# Learning a Helical Target Site One Swap at a Time: A Polyprenyl Synthetase Minibinder

Asp29 stands out on this target. It is an acidic residue beside greasy neighbors such as Phe25 and Leu32, so a binder here must satisfy a charge while covering oily ground. The target is a bacterial polyprenyl synthetase, and the site is built mostly from its helices. The binder is a small three-helix protein. In the starting design, the backbones of Met3 and Ala4 hydrogen-bond to Asp29, while the binder's second and third helices cover a greasy patch around the target's Ile35, Leu32 and Ile106.

Every structure and every outcome below was computed, not measured in a laboratory.

Each round made three swaps at once in the running best, and a variant replaced it only if it was predicted to be better. Because swaps came in threes, credit or blame usually belongs to the set.

Target sequence: MAAGVTEPRLLDRFNEAFRLTGIAFQIQDDILNLIGETELYGKEALGDLLEGKRTVMMIHLFRGASEAVRRRMHAINARPRTAKTDAMAQEMLRAMQRAGSIDYAIGLADRLANEGVRRFEADLRFIPETPGKAVLRQVSNYVTTRAL

Starting binder sequence: PNMASVMRAFLVFAIDLDNTTKEEKEELLEQLKEMYAKTKEQYEFYKENFDGDPDSKLGKFFKRALEFLPKMIEIMKKLIEKDD

Structure prediction before any mutation:
């Protein structure tokens, strides 16, 4: 959009690439927020787990867990927030780790980010060489190359 | 600040750099610094309190974020310097 609207199909492709990278960054946020803020920052550790936020990791856990694990996770989630303990939240985190739910979310975020960047790069040739284009290419390189 | 909002702002600025003010760039720079500081403390807490294996997938994810964010900060610093 920086050069105005000159090609409707290009705008649609940019919007789709931006959507894919946006989803990837949202998944990355959900992964980082598994730990949450410590008491030093005035928020509860594991707060998103205690709230039962429907992240990709939570969905993956409930779909893939054994019947016994799923029943236990449902029992924890059924409690009011005030009755959930840090031990219960840590139990959920461990269940996610054992089920590979965190690995699944990381892989999904990586795939979506790489596809979004690939689509940006395929369409960058239609944008004049500007300082903004150079910055976008530089960011894209860091997203895709796993620096060092 | 969170990773999605900061990176969305970064990508929008990259696409529309000529229309981005110095003040907007400085605001994004501060959000990046806050995100970096927050991520560092989350990682230290993870290592100390959850049997936080730095070589696990989650541990490696933290390390990647802690390598990535300083690079974004340096890009923004250079963009702001060009406005001077």
């Amino acid at each position: 959009m920086a050069a105005g609207v000159t090609e409707p199909r290009l705008l649609d492709r940019f919007n789709e690439a931006f959507r894919l990278t946006g989803i990837a960054f949202q998944i990355q946020d959900d992964i980082l927020n598994l730990i949450g803020e410590t008491e030093l920052y005035g928020k509860e550790a594991l707060g998103d787990l205690l709230e039962g936020k429907r992240t990709v990791m939570m969905i993956h856990l409930f779909r893939g867990a054994s019947e016994a694990v799923r029943r236990r996770m449902h029992a924890i989630n059924a409690r009011p927030r005030t009755a959930k303990t840090d031990a219960m939240a840590q139990e959920m985190l461990r269940a996610m780790q054992r089920a590979g739910s965190i690995d699944y979310a990381i892989g999904l975020a990586d795939r979506l980010a790489n596809e979004g960047v690939r689509r940006f790069e395929a369409d960058l040739r239609f944008i004049p060489e500007t300082p903004g284009k150079a910055v976008l290419r530089q960011v894209s390189n860091y997203v895709t190359t796993r620096a060092l | 600040p969170n990773m999605a909002s900061v990176m969305r702002a970064f990508l929008v600025f990259a696409i529309d750099l000529d229309n981005t003010t110095k003040e907007e760039k400085e605001e994004l720079l501060e959000q990046l610094k806050e995100m970096y500081a927050k991520t560092k403390e989350q990682y230290e807490f993870y290592k100390e309190n959850f049997d936080g294996d730095p070589d696990s997938k989650l541990g490696k994810f933290f390390k990647r974020a802690l390598e990535f964010l300083p690079k974004m900060i340096e890009i923004m610093k250079k963009l702001i310097e060009k406005d001077d």

## Phe10 to Lys, Tyr46 to Ala, Phe50 to Val

Phe10, on the binder's first helix, lay against the target's Val135 and Val139. On the second helix, Tyr46 touched Ile35, and Phe50 reached Ile35, Leu46, Gln90 and Leu93. Together the swaps were predicted to be strongly harmful, and the starting design remained the running best. The model gave no reliable placement, so there were no new contacts to read. A likely reason is the loss of three aromatic side chains from greasy ground, one of them to a charged lysine.

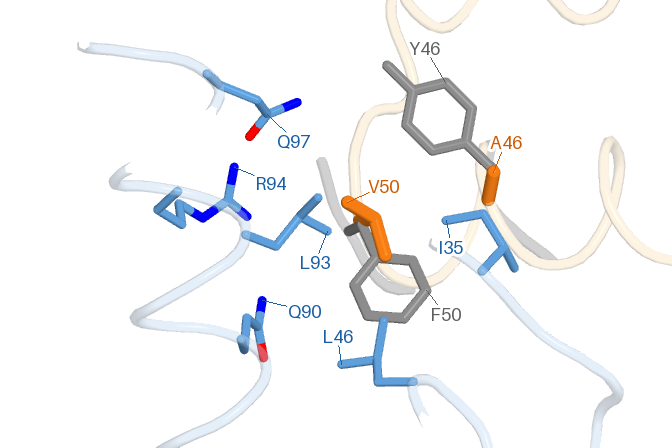
Old side chains are gray, new ones orange and the target's blue in this close-up of Phe50 to Val and Tyr46 to Ala near Ile35, Leu46 and Leu93, with the variant laid onto the earlier design's pose. Here and below, any dashes link polar atoms that lie close in one sampled model; only those that persist from model to model count as bonds in the text.

## Phe45 to Met, Arg64 to Tyr, Leu79 to Ile

Phe45, on helix two, touched the target's Ile35, Thr38 and Ala45. On helix three, Arg64 formed a salt bridge with Asp110, though it also sat near the like-charged Arg146, and Leu79 met Val135. This set was predicted to be strongly harmful, so the running best stood. The binder shifted: Met45 met only Leu40, Tyr64 lay on Tyr142, and Ile79 held nothing steadily. Losing the charge pairing with Asp110 probably contributed.

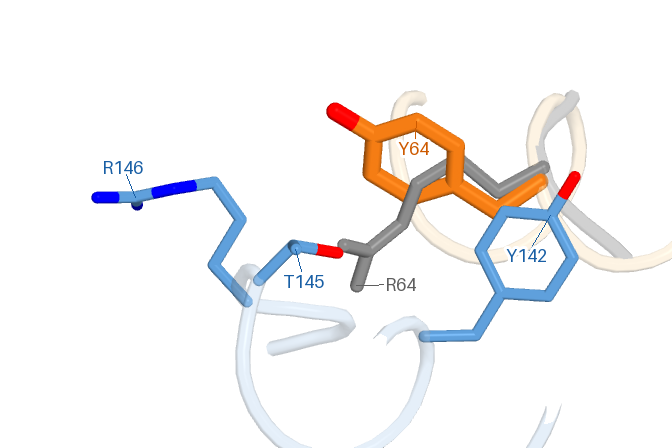
Arg64 to Tyr near the target's Tyr142, Thr145 and Arg146, with the old binder laid onto the new pose.

## Thr39 to Ile, Gln42 to Ser, Lys71 to Phe

Thr39 and Gln42 sit on helix two. Thr39 only grazed the target's Leu32, while Gln42 rested on Gly36 and hydrogen-bonded to its backbone. Lys71, on helix three, lay along Tyr142. The trio was predicted to be plainly helpful, and all three swaps were carried forward. Ile39 now sat firmly on Leu32, and Phe71 covered Gln138, Val139 and Tyr142. Ser42 made only slight contact, and nearby Lys38 lost its salt bridge with Glu37. The greasier side chains at 39 and 71 may have outweighed those losses.

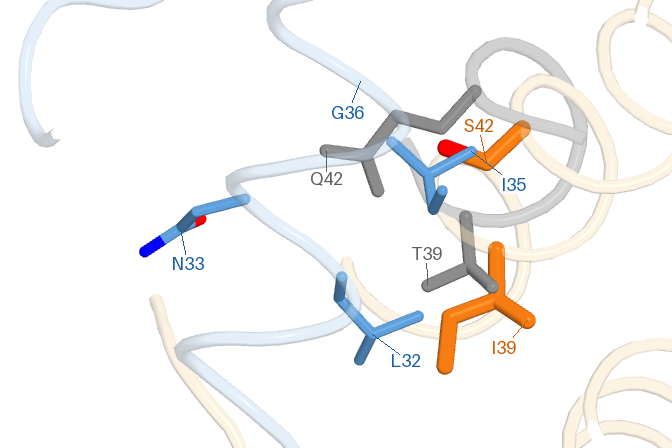
Gln42 to Ser and Thr39 to Ile beside the target's Leu32, Ile35 and Gly36.

## Phe10 to Trp, Leu58 to Glu, Phe62 to Ala

Phe10 still covered the target's Val135 and Val139. On helix three, Leu58 nestled among Ile35, Ile102 and Ile106, and Phe62 touched Ile35. The prediction was strongly harmful, leaving the running best in place. No dependable pose emerged. Glu58 would bring a negative charge to a cluster of isoleucines, a plausible source of trouble.

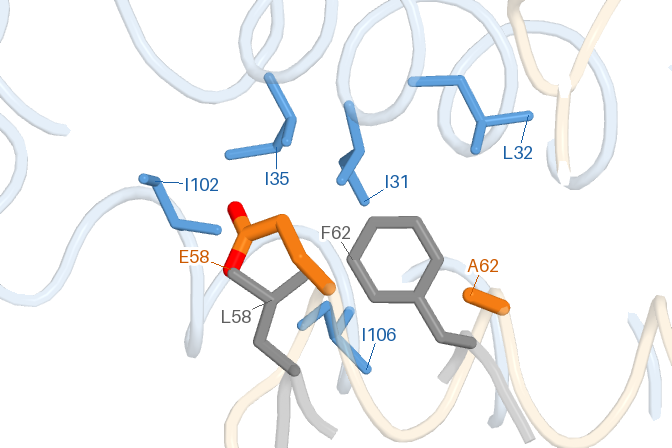
Leu58 to Glu and Phe62 to Ala near the target's Ile35, Ile102 and Ile106, with the variant laid onto the earlier design's pose.

## Asn2 to Arg, Met3 to Lys, Leu17 to Asn

At the start of the binder, Asn2 rested on the target's Asp29, while Met3 touched Phe25 and hydrogen-bonded to Asp29 through its backbone. Leu17, in the loop after helix one, covered Pro131 and Gly132. These swaps were predicted to be strongly harmful and were dropped. The model could not place the complex with confidence. Positive charges should suit Asp29, so charge alone does not explain the result; exchanging greasy Leu17 for polar Asn might.

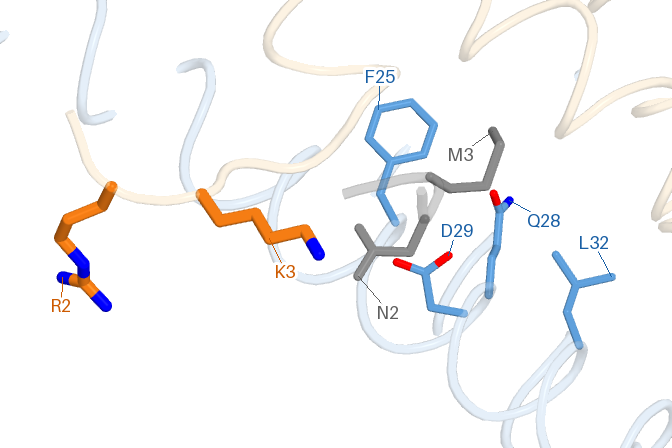
Met3 to Lys and Asn2 to Arg near the target's Phe25, Gln28 and Asp29, with the variant laid onto the earlier design's pose.

## Met3 to Asn, Phe62 to Tyr, Phe71 to Tyr

Met3 held the target's Phe25 and Asp29 as before, Phe62 touched Ile35, and Phe71 spanned Gln138, Val139 and Tyr142. The outcome was again predicted to be strongly harmful, and the running best did not change. Asn3 kept its backbone bond to Asp29 and added a hydrogen bond to Gln28, while Tyr62 gained Leu32. But the pose moved, Ala4 lost its bond to Asp29, and Tyr71 kept only Gln138. The more polar tyrosine may suit the ground around Val139 less well than phenylalanine.

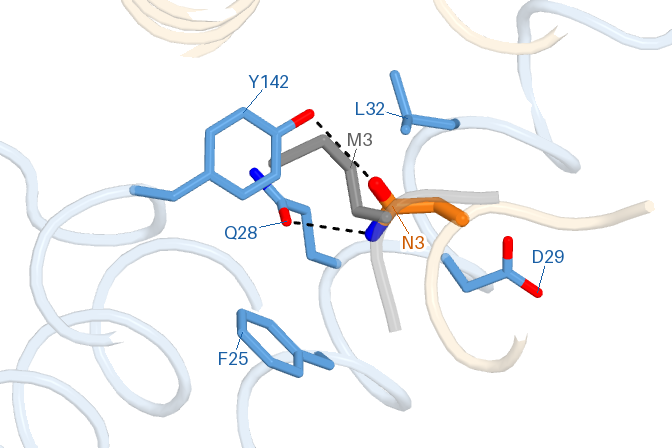
Met3 to Asn near the target's Phe25, Gln28 and Asp29.

## Asn2 to His, Phe10 to Met, Leu17 to Phe

Asn2 rested on the target's Asp29, Phe10 on Val135 and Val139, and Leu17 on Pro131 and Gly132. The model predicted this combination to be strongly harmful, so none of it was kept. Phe17 held both of Leu17's contacts, but His2 only brushed Asp29 and Met10 lost Val135. Phe71, itself unchanged, let go of Val139 and Tyr142. Less aromatic cover at position 10 is one possible cause.

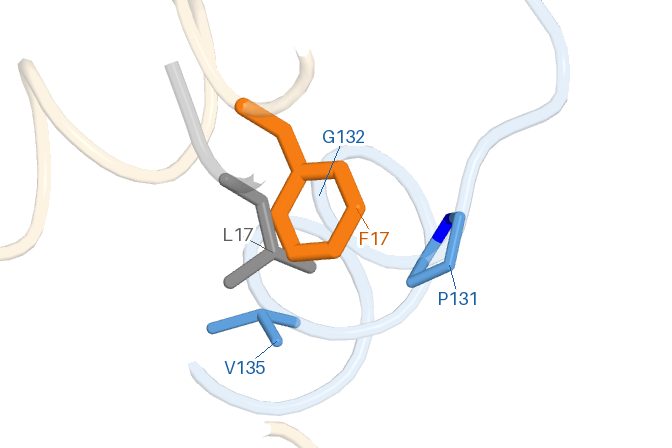
Leu17 to Phe beside the target's Pro131, Gly132 and Val135.

## Glu41 to Arg, Leu58 to Tyr, Phe61 to Leu

Glu41, on helix two, sat near the target's like-charged Glu39. Leu58 filled its isoleucine cluster, and neighboring Phe61 covered Gln28, Ile31, Leu32 and Ile106. Strongly harmful was the prediction, and the running best held. Arg41 did form a salt bridge with Glu39, and Tyr58 kept all of Leu58's contacts. Leu61, however, lost Gln28 and Leu32, perhaps because it is smaller than phenylalanine. The contacts do not fully account for so large a drop.

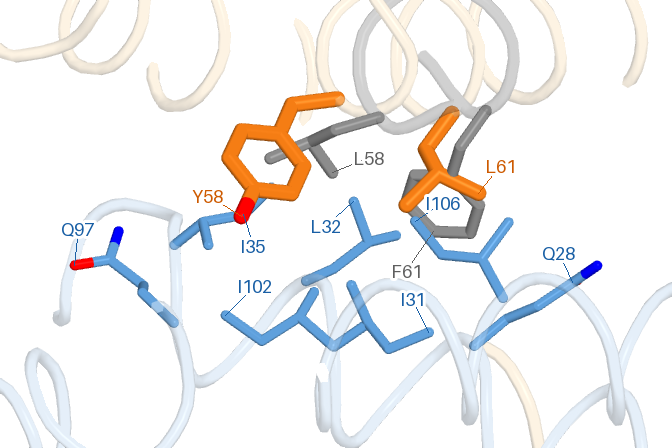
Leu58 to Tyr and Phe61 to Leu near the target's Leu32, Ile35 and Ile106.

## Ala4 to Leu, Leu11 to Phe, Phe50 to Ser

Ala4 touched the target's Phe25, with its backbone bonded to Asp29. Leu11, further along helix one, met Phe18, and Phe50 met Ile35 and Gln97. This set, too, was predicted to be strongly harmful and was set aside. Phe11 added Phe14, yet the pose shifted, Leu4 reached only Gly22, and the backbone bonds to Asp29 disappeared. Ser50 touched nothing steadily, as might be expected of a small polar residue replacing a large greasy one.

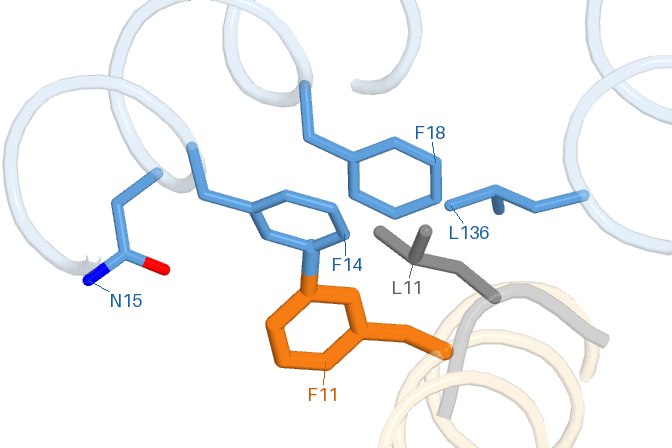
Leu11 to Phe near the target's Phe14, Phe18 and Leu136.

## Ala14 to Val, Phe50 to Asn, Lys57 to Glu

Ala14, late in helix one, touched the target's Leu136. Phe50 lay against Ile35 and Gln97, and Lys57, at the start of helix three, against Asp103. The swaps were predicted to be strongly harmful, and the running best carried on. There was no trustworthy pose to inspect. Glu57 would set a negative charge near Asp103, where like charges repel.

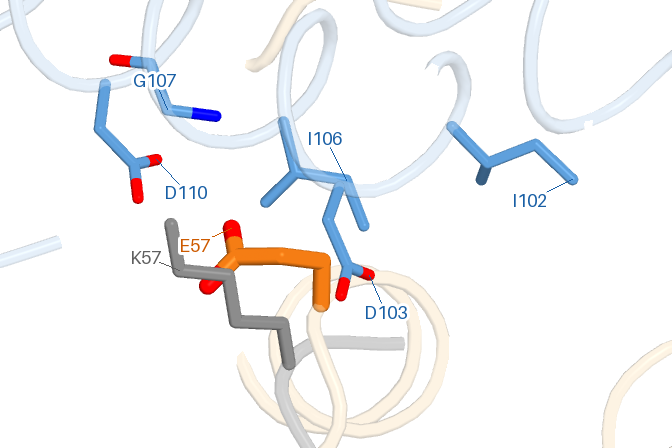
Lys57 to Glu near the target's Asp103, Ile106 and Asp110, with the variant laid onto the earlier design's pose.

## Met3 to Leu, Ala14 to Ile, Leu58 to Thr

Met3 touched the target's Phe25 and bonded to Asp29 through its backbone, Ala14 met Leu136, and Leu58 occupied its isoleucine cluster. Here the prediction was plainly harmful, though less severe than a strong loss, and the swaps were not kept. Leu3 preserved the backbone bond but traded Phe25 for Gln28, while Ile14 gained Gly132 and Val135. Thr58 merely skimmed its old partners, likely because it is smaller and more polar than leucine.

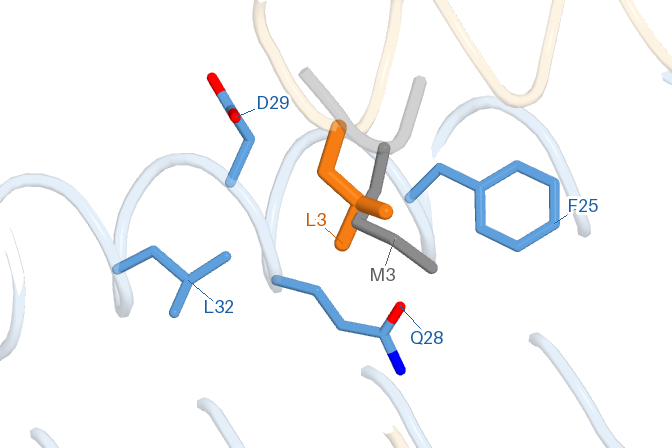
Met3 to Leu near the target's Phe25, Gln28 and Asp29.

## Lys57 to His, Leu58 to Arg, Arg64 to Leu

All three sit on helix three. Lys57 lay against the target's Asp103, Leu58 among Ile35, Ile102 and Ile106, and Arg64 paired with Asp110 while resting on Leu148. This round was predicted to be strongly harmful, and the running best stayed. The interface could not be modelled reliably. Arg58 would place a charge among isoleucines, while Leu64 could not form the salt bridge; either may matter.

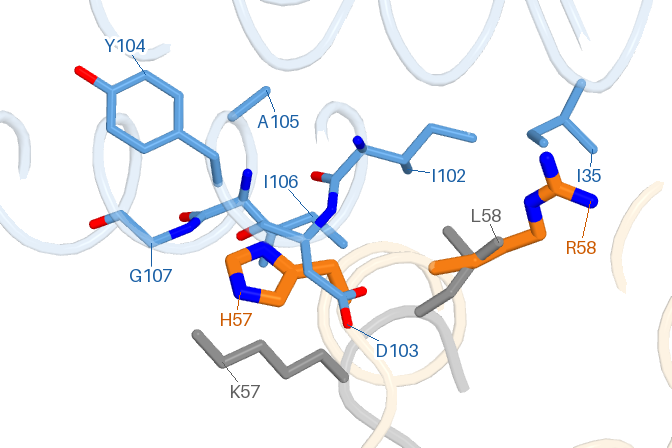
Lys57 to His and Leu58 to Arg near the target's Ile35, Ile102 and Asp103, with the variant laid onto the earlier design's pose.

## Asn2 to Val, Met7 to Ala, Phe50 to Ile

Asn2 rested on the target's Asp29, Met7 of helix one on Phe25, and Phe50 on Ile35 and Gln97. Once more the set was predicted to be strongly harmful, and it went no further. The modelled arrangement was too uncertain to interpret. Ala7 and Ile50 are both smaller than the residues they replaced, so thinner greasy cover is a reasonable guess.

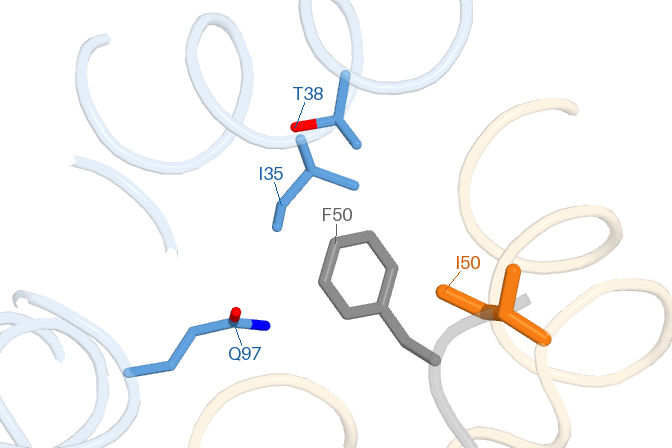
Phe50 to Ile near the target's Ile35, Thr38 and Gln97, with the variant laid onto the earlier design's pose.

## Ala4 to Ser, Ser42 to Ile, Asn49 to Lys

Ala4 touched the target's Phe25 and bonded to Asp29 through its backbone. On helix two, Ser42 grazed Ile35 and Gly36, and Asn49 had no steady partner. The trio was predicted to be plainly helpful, and all three swaps joined the running best. Ser4 kept the earlier contacts and gained a further hydrogen bond to Asp29. Ile42 spread over Leu32, Ile35, Gly36 and Tyr41, while Lys49 only approached Glu37. A small polar group beside an acid and a greasy one beside Ile35 both make chemical sense, though neither was tested alone.

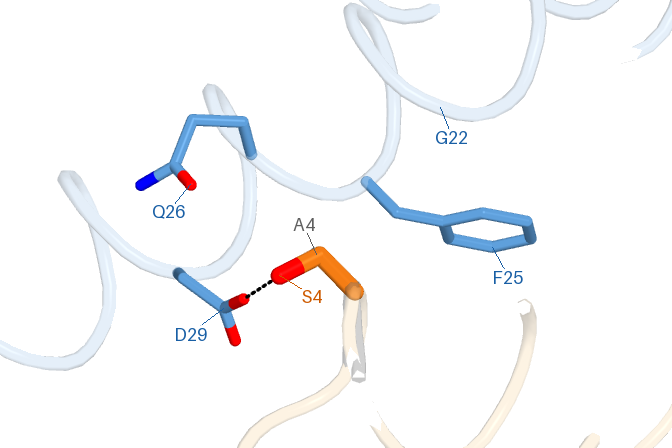
Ala4 to Ser near the target's Phe25, Gln26 and Asp29.

## Ile15 to Leu, Phe50 to Ile, Phe61 to Trp

Ile15, on helix one, touched the target's Phe14 and Phe18. Phe50 met Ile35 and Leu93, and Phe61 covered Gln28, Ile31, Leu32 and Ile106. The swaps were predicted to be strongly harmful, so the running best was untouched. Leu15 exchanged Phe14 for Val5 and Leu136, Trp61 lost Ile31, and Ile50 held nothing steadily. The smaller side chain at position 50 probably left part of the patch uncovered.

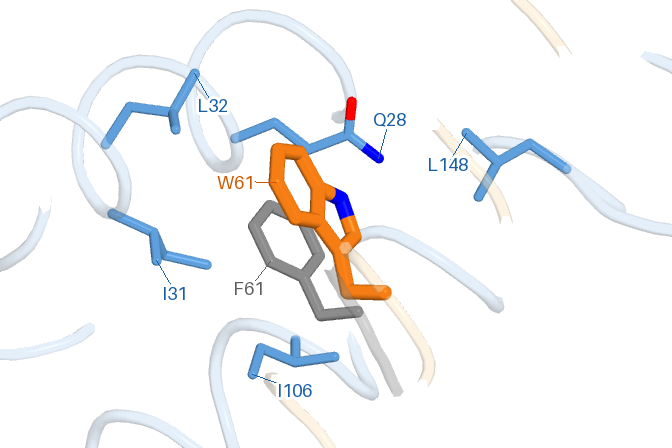
Phe61 to Trp near the target's Gln28, Leu32 and Ile106.

## Asn2 to Ser, Met3 to Leu, Ala14 to Asn

Asn2 rested on the target's Asp29, Met3 touched Phe25 and held Asp29 through its backbone, and Ala14 met Leu136. The forecast was strongly harmful, and the running best remained. No pose was firm enough to read. Polar Asn14 facing greasy Leu136 is one candidate cause.

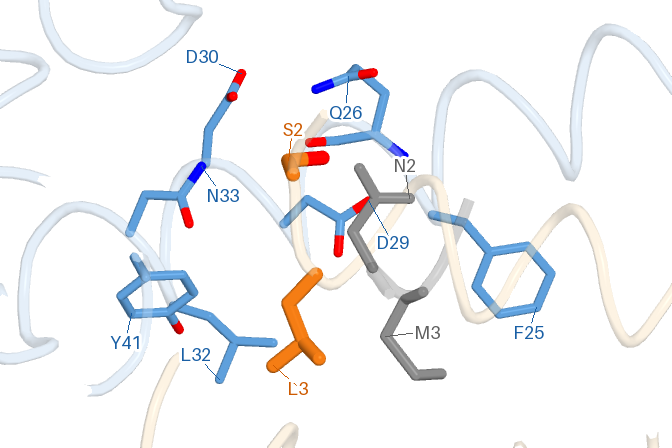
Met3 to Leu and Asn2 to Ser near the target's Phe25, Gln26 and Asp29, with the variant laid onto the earlier design's pose.

## Ala14 to Asn, Leu58 to Thr, Phe61 to Trp

Ala14 met the target's Leu136, Leu58 filled the isoleucine cluster, and Phe61 covered Gln28, Ile31, Leu32 and Ile106. These swaps were predicted to be strongly harmful and were not adopted. With no settled pose, the contacts offer no explanation, though two of the swaps put polar residues against greasy partners.

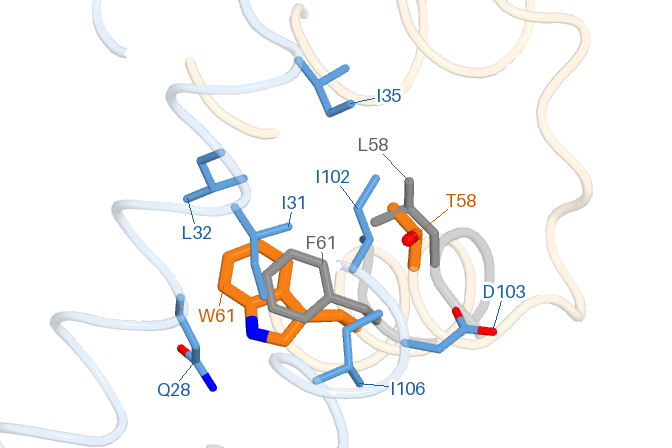
Phe61 to Trp and Leu58 to Thr near the target's Leu32, Ile35 and Ile106, with the variant laid onto the earlier design's pose.

## The design that came out ahead

The overall best is the running best formed by Ala4 to Ser, Ser42 to Ile and Asn49 to Lys, on top of Thr39 to Ile and Lys71 to Phe. Position 42 thus went from Gln to Ser to Ile. It is predicted to be far better than the start.

Final binder sequence: PNMSSVMRAFLVFAIDLDNTTKEEKEELLEQLKEMYAKIKEIYEFYKEKFDGDPDSKLGKFFKRALEFLPFMIEIMKKLIEKDD

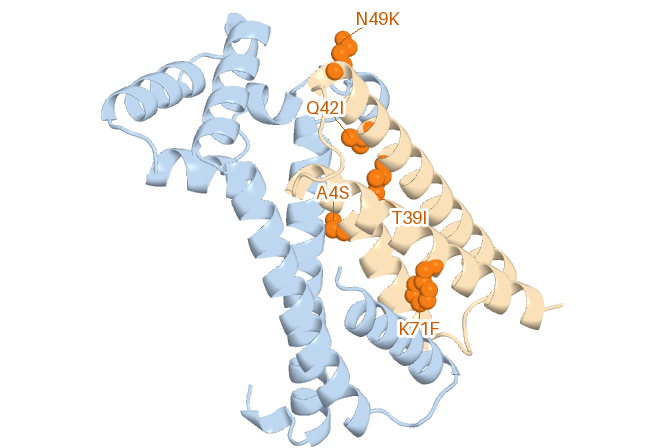
The whole final complex, with the target pale blue, the binder pale orange and the side chains that differ from the start shown as orange spheres.

## What this target wants from a binder

The predictions favor a broad greasy face with a few well-placed polar contacts. Around the target's Leu32, Ile35 and Ile106, they favor keeping Phe50, Leu58, Phe61 and Phe62. Every set that altered one of these was predicted to be harmful, whether the newcomer was charged, polar, smaller or, at position 61, larger. Isoleucine at 39 and 42 extends this cover, and both arrived in helpful sets.

Near Val135, Val139 and Tyr142, they favor Phe10 and Phe71; a set that changed Phe71 to Tyr was harmful. At Asp29, the best design pairs the backbones of Met3 and Ser4 with an extra hydrogen bond from Ser4. Lys57 near Asp103 and Arg64 paired with Asp110 are also worth keeping, since sets removing either positive charge fared badly.

The main things to avoid are charges among the isoleucines and small or polar replacements for large greasy residues. New contacts are no guarantee either: several harmful sets gained a hydrogen bond or salt bridge. Since no swap was tested alone, these are patterns to test one position at a time, not settled rules.